Q: What is the target?

A: It is 2-heptaprenyl-1,4-naphthoquinone methyltransferase from Eubacteriales, or possibly one domain of it. The site consists mostly of hydrophobic side chains on strands, along with some polar and loop residues.

Q: The binder is a nanobody, and both chains are numbered sequentially.

The target is: MIFNIVNHLVKGSTDNIPLSDDSIDIVLASLILHEVQPLSRTMRQINRVLKENGQLLCLEYEKSEGAMDGPPLHIRVPSSVMEQELEKAGLNVTQKVFFRDNLYVITAKK

The starting binder is: QVQLQESGGGLVQAGGSLRLSCAASGSINEGNTMGWYRQAPGKQREFVAISLAKITIYAGSVKGRFTISRDNAKNTVYLQMNSLEPEDTAVYYCNVWKGSGPYWGQGTQVTVSA

A model of the two together, with the target as the first chain:
């Protein structure tokens, strides 16, 4: 599994990101978080590697019918669930934007 | 298959301004992250600015001085750099995230003299 972390490209498991605590300014999770289980473990790893005031930018397909692109509907994470998981992991959601009718971007800060 | 070409780098005195451009070949839209990174000699590559879906994010060291913008019709991202300092000296890389991979330009040198 390849996880894109700004400042580093990291190939490895999101359950144990091979980076130091508080070392990363930005994590970009583009079209990957629907593939991880459990999401909560990955979120704790993201929170761990982010610096204070570091940010996560998450792009995913909304769980809505009618989309021709993207992963199967049953593995998609609704934007509301993604927000809840981020906050449970101690990340503060700062923005949520919908675009192209079926995508969302959420930003969160440590 | 995205190819990126940076331009606009050069030598400038402290306090000056430069505008970097990066033209992308291929199909790029607002759902693709475009950004700028930089690497000074002996340092790791660091994030400068990212643009995705009208959201912009800046490194703390450049916030208020640098502005990222994009022209989706031209598949081009820009970095307006104002109030340049010698510490901004680096090779600046354009980046696009599409599909499974990031794509990088070859870099453009920015040198800020005291």
């Amino acid at each position: 599994m390849i996880f894109n972390i700004v400042n580093h490209l990291v190939k490895g498991s999101t359950d144990n990101i091979p980076l130091s605590d508080d070392s990363i300014d930005i994590v970009l999770a583009s079209l990957i978080l629907h593939e991880v289980q459990p999401l909560s473990r990955t979120m704790r790893q993201i929170n761990r590697v982010l610096k204070e005031n570091g940010q996560l930018l998450c792009l995913e397909y909304e769980k809505s019918e009618g989309a021709m692109d993207g992963p199967p509907l049953h593995i998609r994470v609704p934007s509301s669930v993604m927000e809840q998981e981020l906050e449970k992991a101690g990340l503060n959601v700062t923005q949520k934007v919908f675009f192209r009718d079926n995508l969302y971007v959420i930003t969160a800060k440590k | 298959q995205v190819q990126l070409q940076e331009s606009g780098g050069g030598l400038v005195q402290a306090g000056g301004s430069l505008r970097l451009s990066c033209a992308a070949s291929g199909s790029i839209n607002e759902g693709n992250t475009m950004g700028w990174y930089r690497q000074a000699p002996g340092k790791q590559r660091e994030f400068v600015a990212i643009s995705l879906a009208k959201i912009t994010i800046y490194a703390g060291s450049v916030k208020g001085r640098f502005t990222i913008s994009r022209d989706n019709a031209k598949n081009t991202v820009y970095l307006q750099m104002n109030s340049l300092e010698p510490e901004d000296t680096a090779v600046y890389y354009c980046n696009v995230w599409k599909g499974s991979g990031p794509y990088w330009g070859q870099g453009t040198q920015v040198t800020v003299s005291a």

What do the answers rest on?

A: Every structure and outcome here is computed, and none is measured. Each mutant is compared with its parent, the best design so far.

Q: In the binder's CDR2, Ile57 rests against target Ile26 and Leu57. Would isoleucine 57 to valine leave it binding any differently?

A: Yes, more strongly, by prediction, so this becomes the parent. The valine lies against target Gln55 and Thr107 instead, while binder Tyr37 loses target Val6. A shorter branched side chain may settle more easily here.

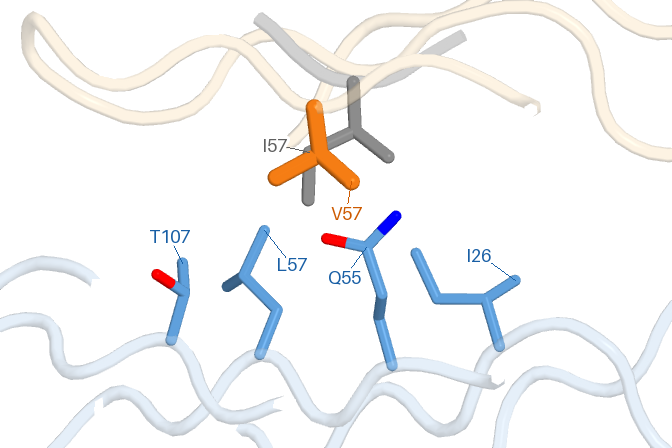
Isoleucine 57 to valine beside target Ile26, Gln55, Leu57 and Thr107, with the old side chain gray, the new one orange and target residues blue. In every panel, a dashed line is a polar contact in that particular model; the text goes by what most predictions agree on, which may be fewer bonds.

Q: Does valine 57 to glutamine, at that contact with target Gln55 and Thr107, reduce binding?

A: Yes, it reduces predicted binding. The glutamine hydrogen-bonds to target Gln55, but leaves Thr107, and the backbone of binder Tyr58 loses its own bond to Gln55. The longer side chain may disturb the neighboring backbone.

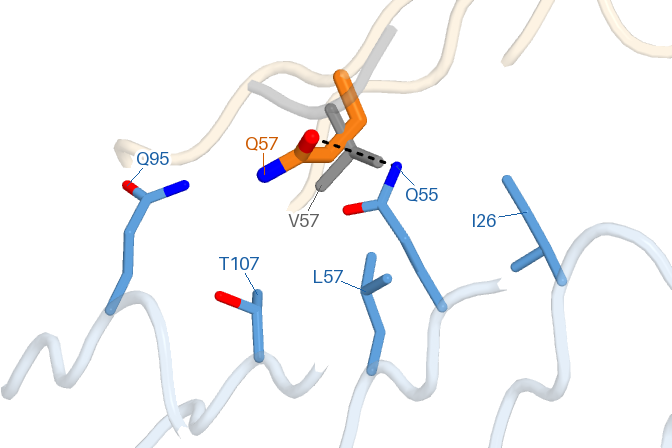
Valine 57 to glutamine, with target Gln55, Gln95 and Thr107.

Q: Binder Thr33, in CDR1, just grazes target Leu28. Gain, loss or no change from threonine 33 to arginine?

A: A large predicted loss. No reliable binding arrangement emerges, so there are no new contacts to describe. A long, charged side chain probably fits poorly against this hydrophobic surface.

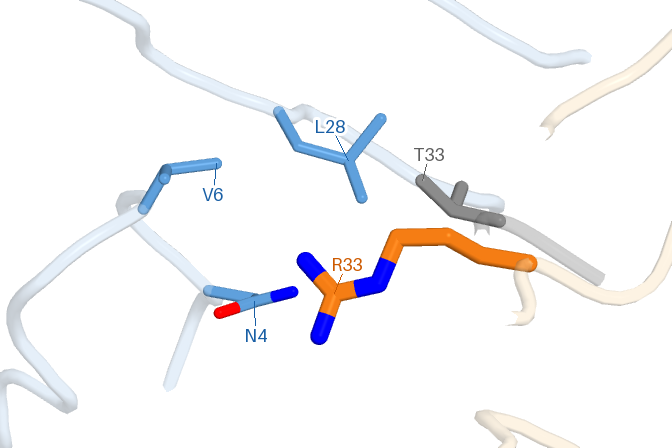
Threonine 33 to arginine, with target Asn4, Val6 and Leu28.

Q: Would threonine 33 to leucine, at the same light contact, hurt the binder's grip?

A: Yes, it is expected to weaken binding. Leucine does nestle against target Leu28, and binder Tyr37 and Ile50 gain contacts, but the Tyr58 backbone bond to target Gln55 disappears. Extra bulk here may unseat CDR2, even when it is hydrophobic.

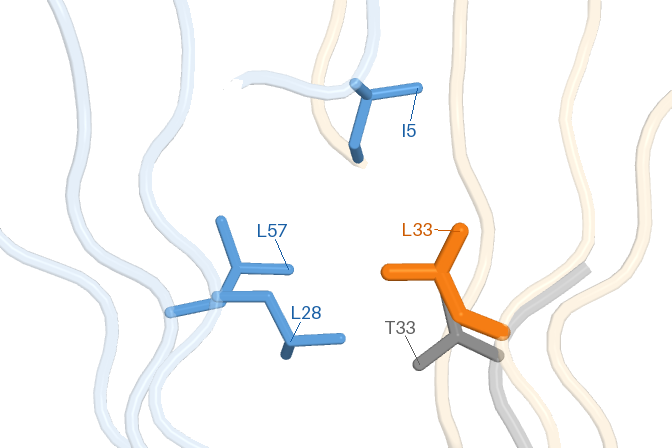
Threonine 33 to leucine, with target Ile5, Leu28 and Leu57.

Q: In CDR3, binder Trp97 covers target Ile2, Asn4 and Leu28. Would tryptophan 97 to leucine change binding?

A: Essentially no, in the prediction, and the parent stays. Leucine keeps only target Leu28, and binder Thr56 loses a backbone hydrogen bond to target Gln95. The large ring appears dispensable.

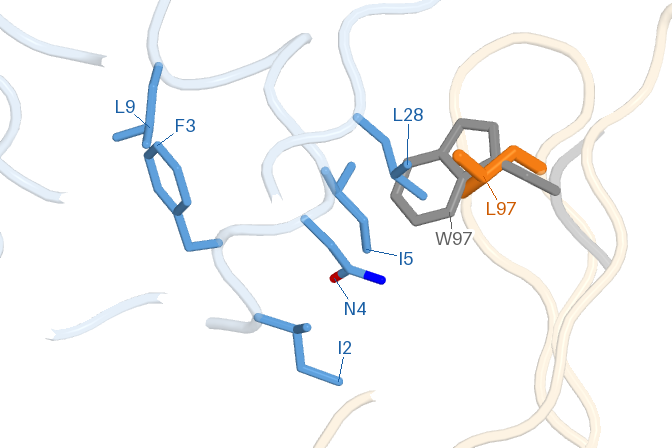
Tryptophan 97 to leucine, with target Ile2, Asn4 and Leu28.

Q: Binder Ile50 touches target Ile26, and binder Ala53 touches target Phe99. Do isoleucine 50 to methionine and alanine 53 to valine together reduce binding?

A: No, predicted binding holds, and the parent is unchanged. Both replacements keep the same partners, suggesting some tolerance for other hydrophobic shapes.

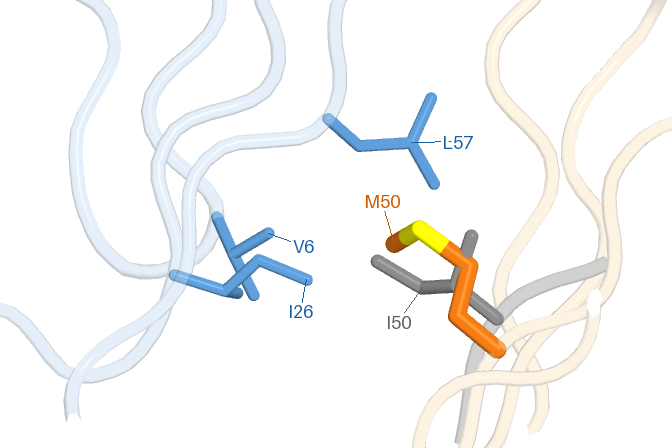
Isoleucine 50 to methionine, with target Val6, Ile26 and Leu57.

Q: Binder Leu52 sits on target Leu57 and Val105, and binder Val57 on target Gln55 and Thr107. Gain, loss or no change from leucine 52 to tyrosine with valine 57 to glutamine?

A: A large computed loss, with no dependable model of the complex. The glutamine is already unfavorable alone. Tyrosine may add crowding, but this pair cannot isolate its share.

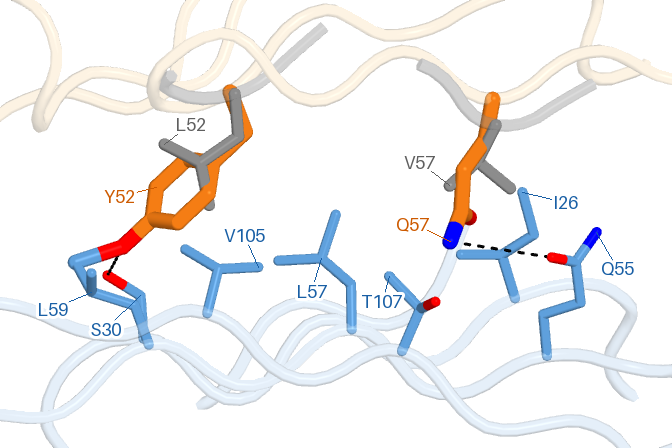
Leucine 52 to tyrosine and valine 57 to glutamine, with target Gln55, Leu57, Val105 and Thr107.

Q: Would leucine 52 to phenylalanine alone, over target Leu57 and Val105, hurt the grip?

A: Yes, predicted binding is far weaker. The ring keeps those partners and adds target Leu28, Ser30 and Leu59, yet binder Thr56 and Tyr58 lose their backbone bonds to target Gln95 and Gln55. It likely props CDR2 away from the strands, so touching more does not mean fitting better.

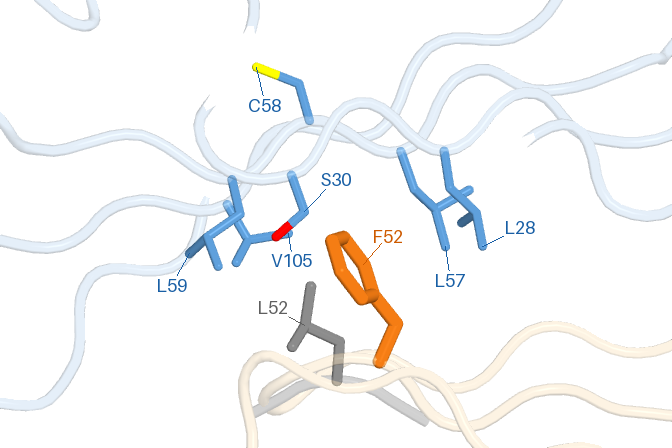
Leucine 52 to phenylalanine, with target Leu28, Ser30, Leu57, Leu59 and Val105.

Q: Binder Ile55 meets target Gln95, Val97, Val105 and Thr107. Would isoleucine 55 to valine make a difference?

A: Yes, modelled binding is stronger, and this is the new parent. Valine keeps only target Val97 and Val105. Perhaps the smaller side chain fits that hydrophobic pair without crowding their polar neighbors.

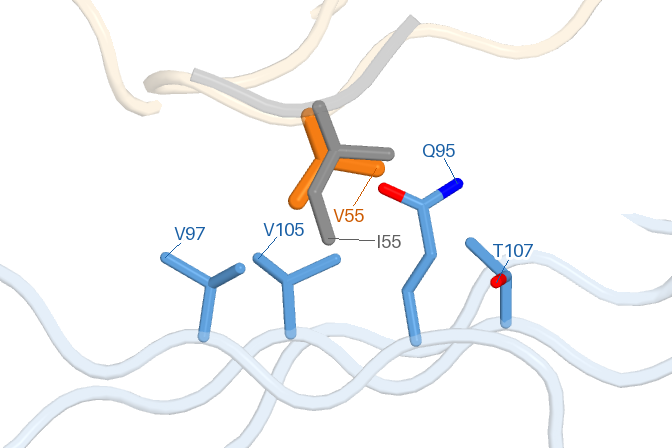
Isoleucine 55 to valine, with target Gln95, Val97, Val105 and Thr107.

Q: Does alanine 53 to glutamine, where the binder touches target Phe99, reduce binding?

A: Yes, the prediction is weaker. Glutamine still meets Phe99, but binder Leu52 loses target Val105. Since valine is tolerated here in a paired replacement, length or polarity is the likely problem.

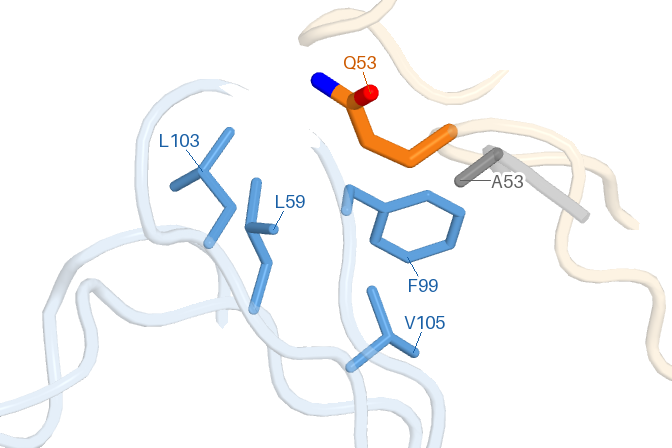
Alanine 53 to glutamine, with target Leu59, Phe99, Leu103 and Val105.

Q: Binder Gly31 only brushes target Leu59, Phe99 and Arg100, while binder Trp97 lies on target Asn4 and Leu28. Gain, loss or no change from glycine 31 to leucine with tryptophan 97 to valine?

A: A predicted gain, and both carry forward. The leucine reaches target Phe99 and Leu103, and the valine keeps Asn4 and Leu28. Among other shifts, binder Glu30 settles against target Arg100, while binder Ser100 loses a backbone bond to target Asn7. Leucine plausibly fills a hydrophobic space that glycine leaves empty, though neither replacement is tested alone.

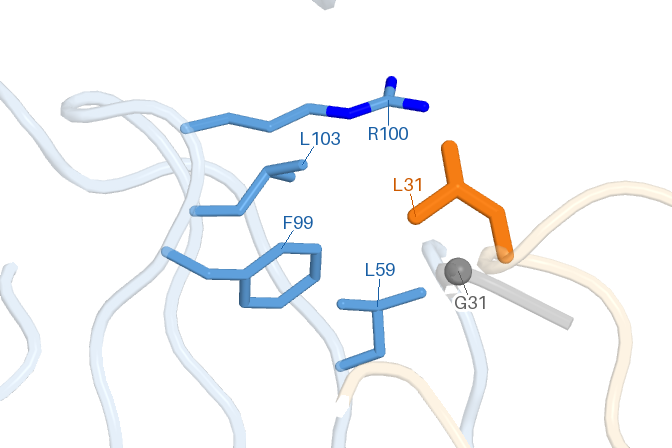
Glycine 31 to leucine, with target Leu59, Phe99, Arg100 and Leu103.

Q: Would isoleucine 50 to proline, at the binder's contact with target Ile26, hurt its grip?

A: Yes, it should weaken binding, by the model. Proline still touches Ile26, but the binder's Tyr58 backbone bond to target Gln55 goes. Unlike isoleucine or methionine, proline constrains the backbone and lacks an amide hydrogen, which may distort CDR2.

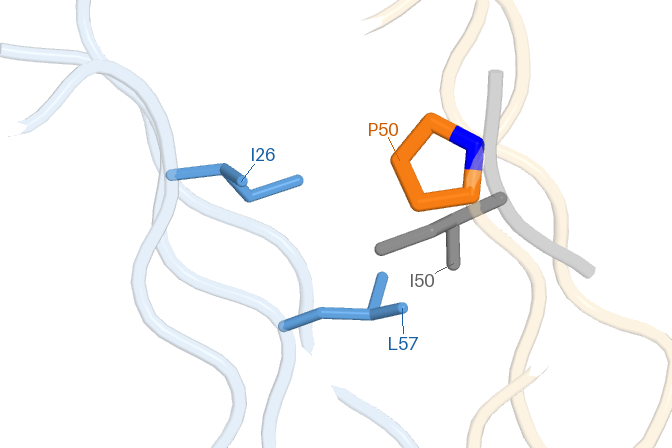
Isoleucine 50 to proline, with target Ile26 and Leu57.

Q: Binder Glu30 touches target Phe99 and forms a salt bridge with Arg100. Binder Leu31 meets target Phe99 and Leu103, binder Tyr58 bonds to target Gln55, and binder Pro102 rests on target Leu9. Would glutamate 30 to aspartate, leucine 31 to valine, tyrosine 58 to aspartate and proline 102 to threonine together alter binding?

A: Yes, it is predicted to weaken. Binder Asp30 and Val31 make no lasting contact, the Asp58 backbone bonds to target Gln95 instead, and Thr102 only skims target Ile5, Asn7 and His8. The binder shifts, and its framework Phe47 leaves target Asp25 and Ile26. The shorter CDR1 side chains may fall short of their partners, but no single replacement can be blamed.

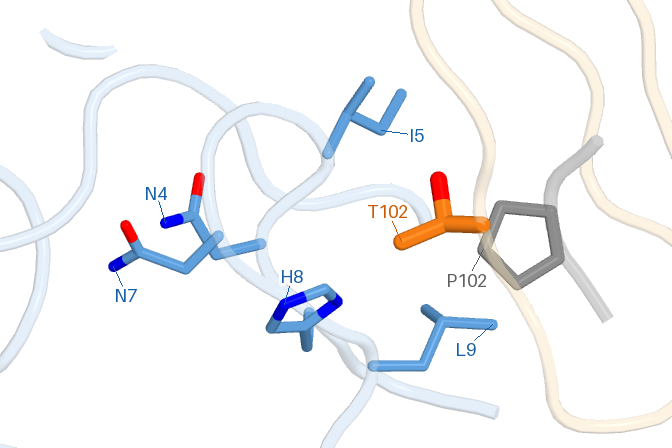
Proline 102 to threonine, with target Ile5, Asn7, His8 and Leu9.

Q: Binder Ser100 lightly touches target Ile2 and Leu9. Does serine 100 to alanine reduce binding?

A: No, computed binding holds, and the parent stays. Alanine merely grazes target Val6, so the hydroxyl seems to contribute little.

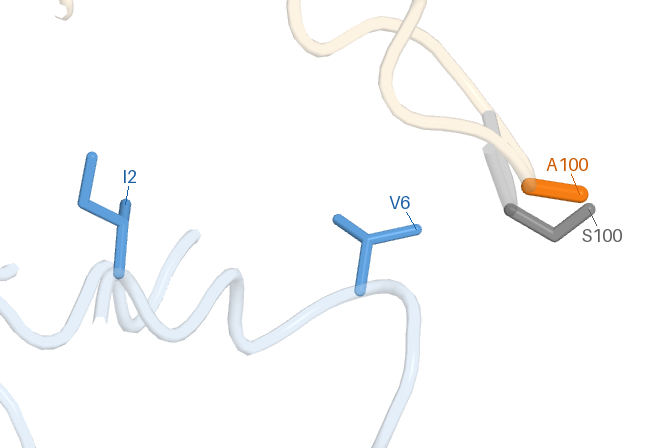
Serine 100 to alanine, with target Ile2 and Val6.

Q: Binder Val57 touches target Gln55 and Thr107, and the binder's Tyr58 backbone bonds to Gln55. Its Ser100 makes only glancing contacts and its Gly101 no steady ones. Gain, loss or no change from valine 57 to threonine, tyrosine 58 to valine, serine 100 to alanine and glycine 101 to glutamine?

A: A predicted gain, making this the parent. Threonine hydrogen-bonds to target Gln55 while binder Val58 keeps the backbone bond. Binder Ala100 and Gln101 touch little or nothing. Elsewhere, binder Ile50 gains target Leu57, binder Leu52 regains target Val105, and the binder's Gly99 backbone bonds to target Asn4. Threonine may offer a polar partner without glutamine's length, though the credit belongs to the group.

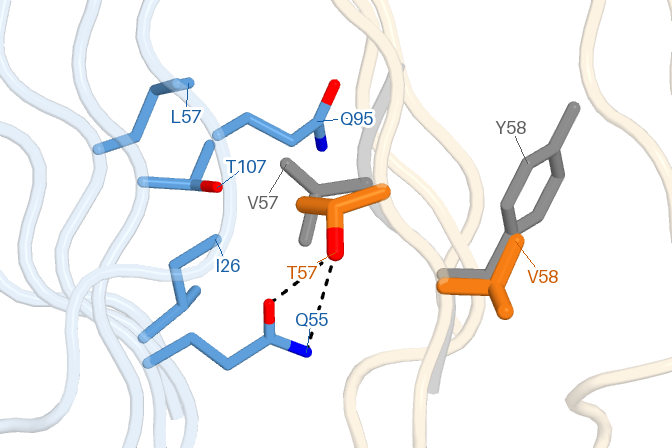
Valine 57 to threonine and tyrosine 58 to valine, with target Gln55, Gln95 and Thr107.

Q: Binder Leu52 now meets target Leu57, Leu59 and Val105. Would leucine 52 to valine hurt the grip?

A: No, binding is expected to hold steady, and the parent stays. Valine keeps only target Leu57, and binder Ile50 moves from that residue to target Leu28. This position apparently accepts a smaller side chain more readily than an aromatic one.

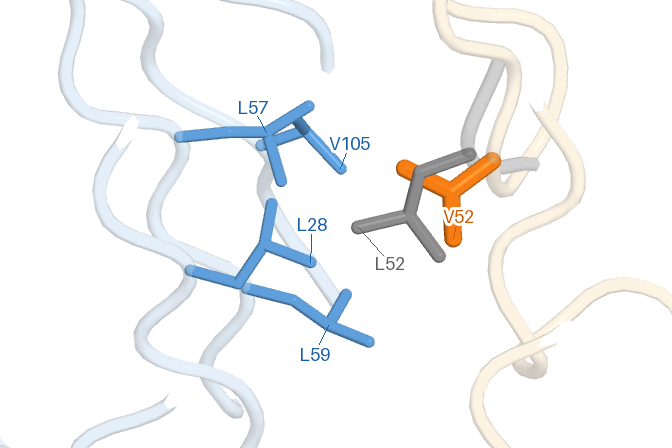
Leucine 52 to valine, with target Leu28, Leu57, Leu59 and Val105.

Q: Which design comes out best overall?

A: It is the mutant carrying Leu31, Val55, Thr57, Val58, Val97, Ala100 and Gln101. It is predicted to bind far better than the start, with a confidently modelled interface.

Its sequence is: QVQLQESGGGLVQAGGSLRLSCAASGSINELNTMGWYRQAPGKQREFVAISLAKVTTVAGSVKGRFTISRDNAKNTVYLQMNSLEPEDTAVYYCNVVKGAQPYWGQGTQVTVSA

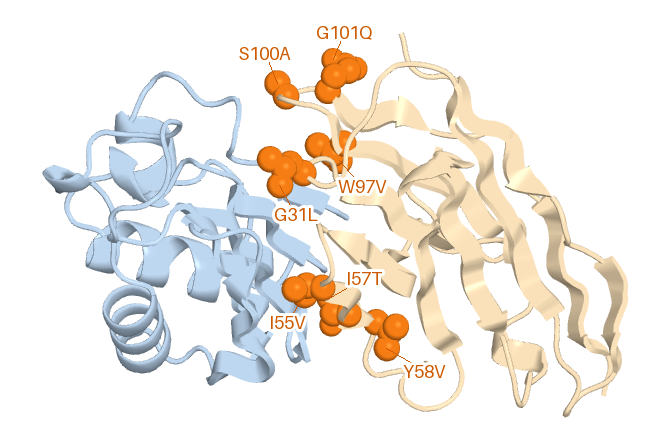
The final complex, with the target pale blue, the binder pale orange and side chains that differ from the start as orange spheres.

Q: What does this target want from a binder?

A: The predictions favor modest aliphatic side chains on its hydrophobic strands. In CDR2, that means isoleucine at 50 against target Ile26 and Leu57, leucine or valine at 52 against target Leu57, alanine at 53 against target Phe99, and valine at 55 against target Val97 and Val105. Binder position 57 suits a short branched residue, valine or threonine, beside target Gln55.

In CDR1, the best model has leucine at 31 against target Leu59, Phe99 and Leu103, glutamate at 30 paired with target Arg100, and a small threonine at 33. Valine suffices at binder position 97 over target Leu28, and framework Phe47 covers target Asp25 and Ile26.

The predictions argue against arginine or leucine at binder position 33, proline at 50, aromatic rings at 52, and glutamine at 53 or 57. They also favor preserving the backbone hydrogen bonds from binder positions 56 and 58 to target Gln95 and Gln55, especially the bond to Gln55, whose loss repeatedly accompanies weaker predicted binding.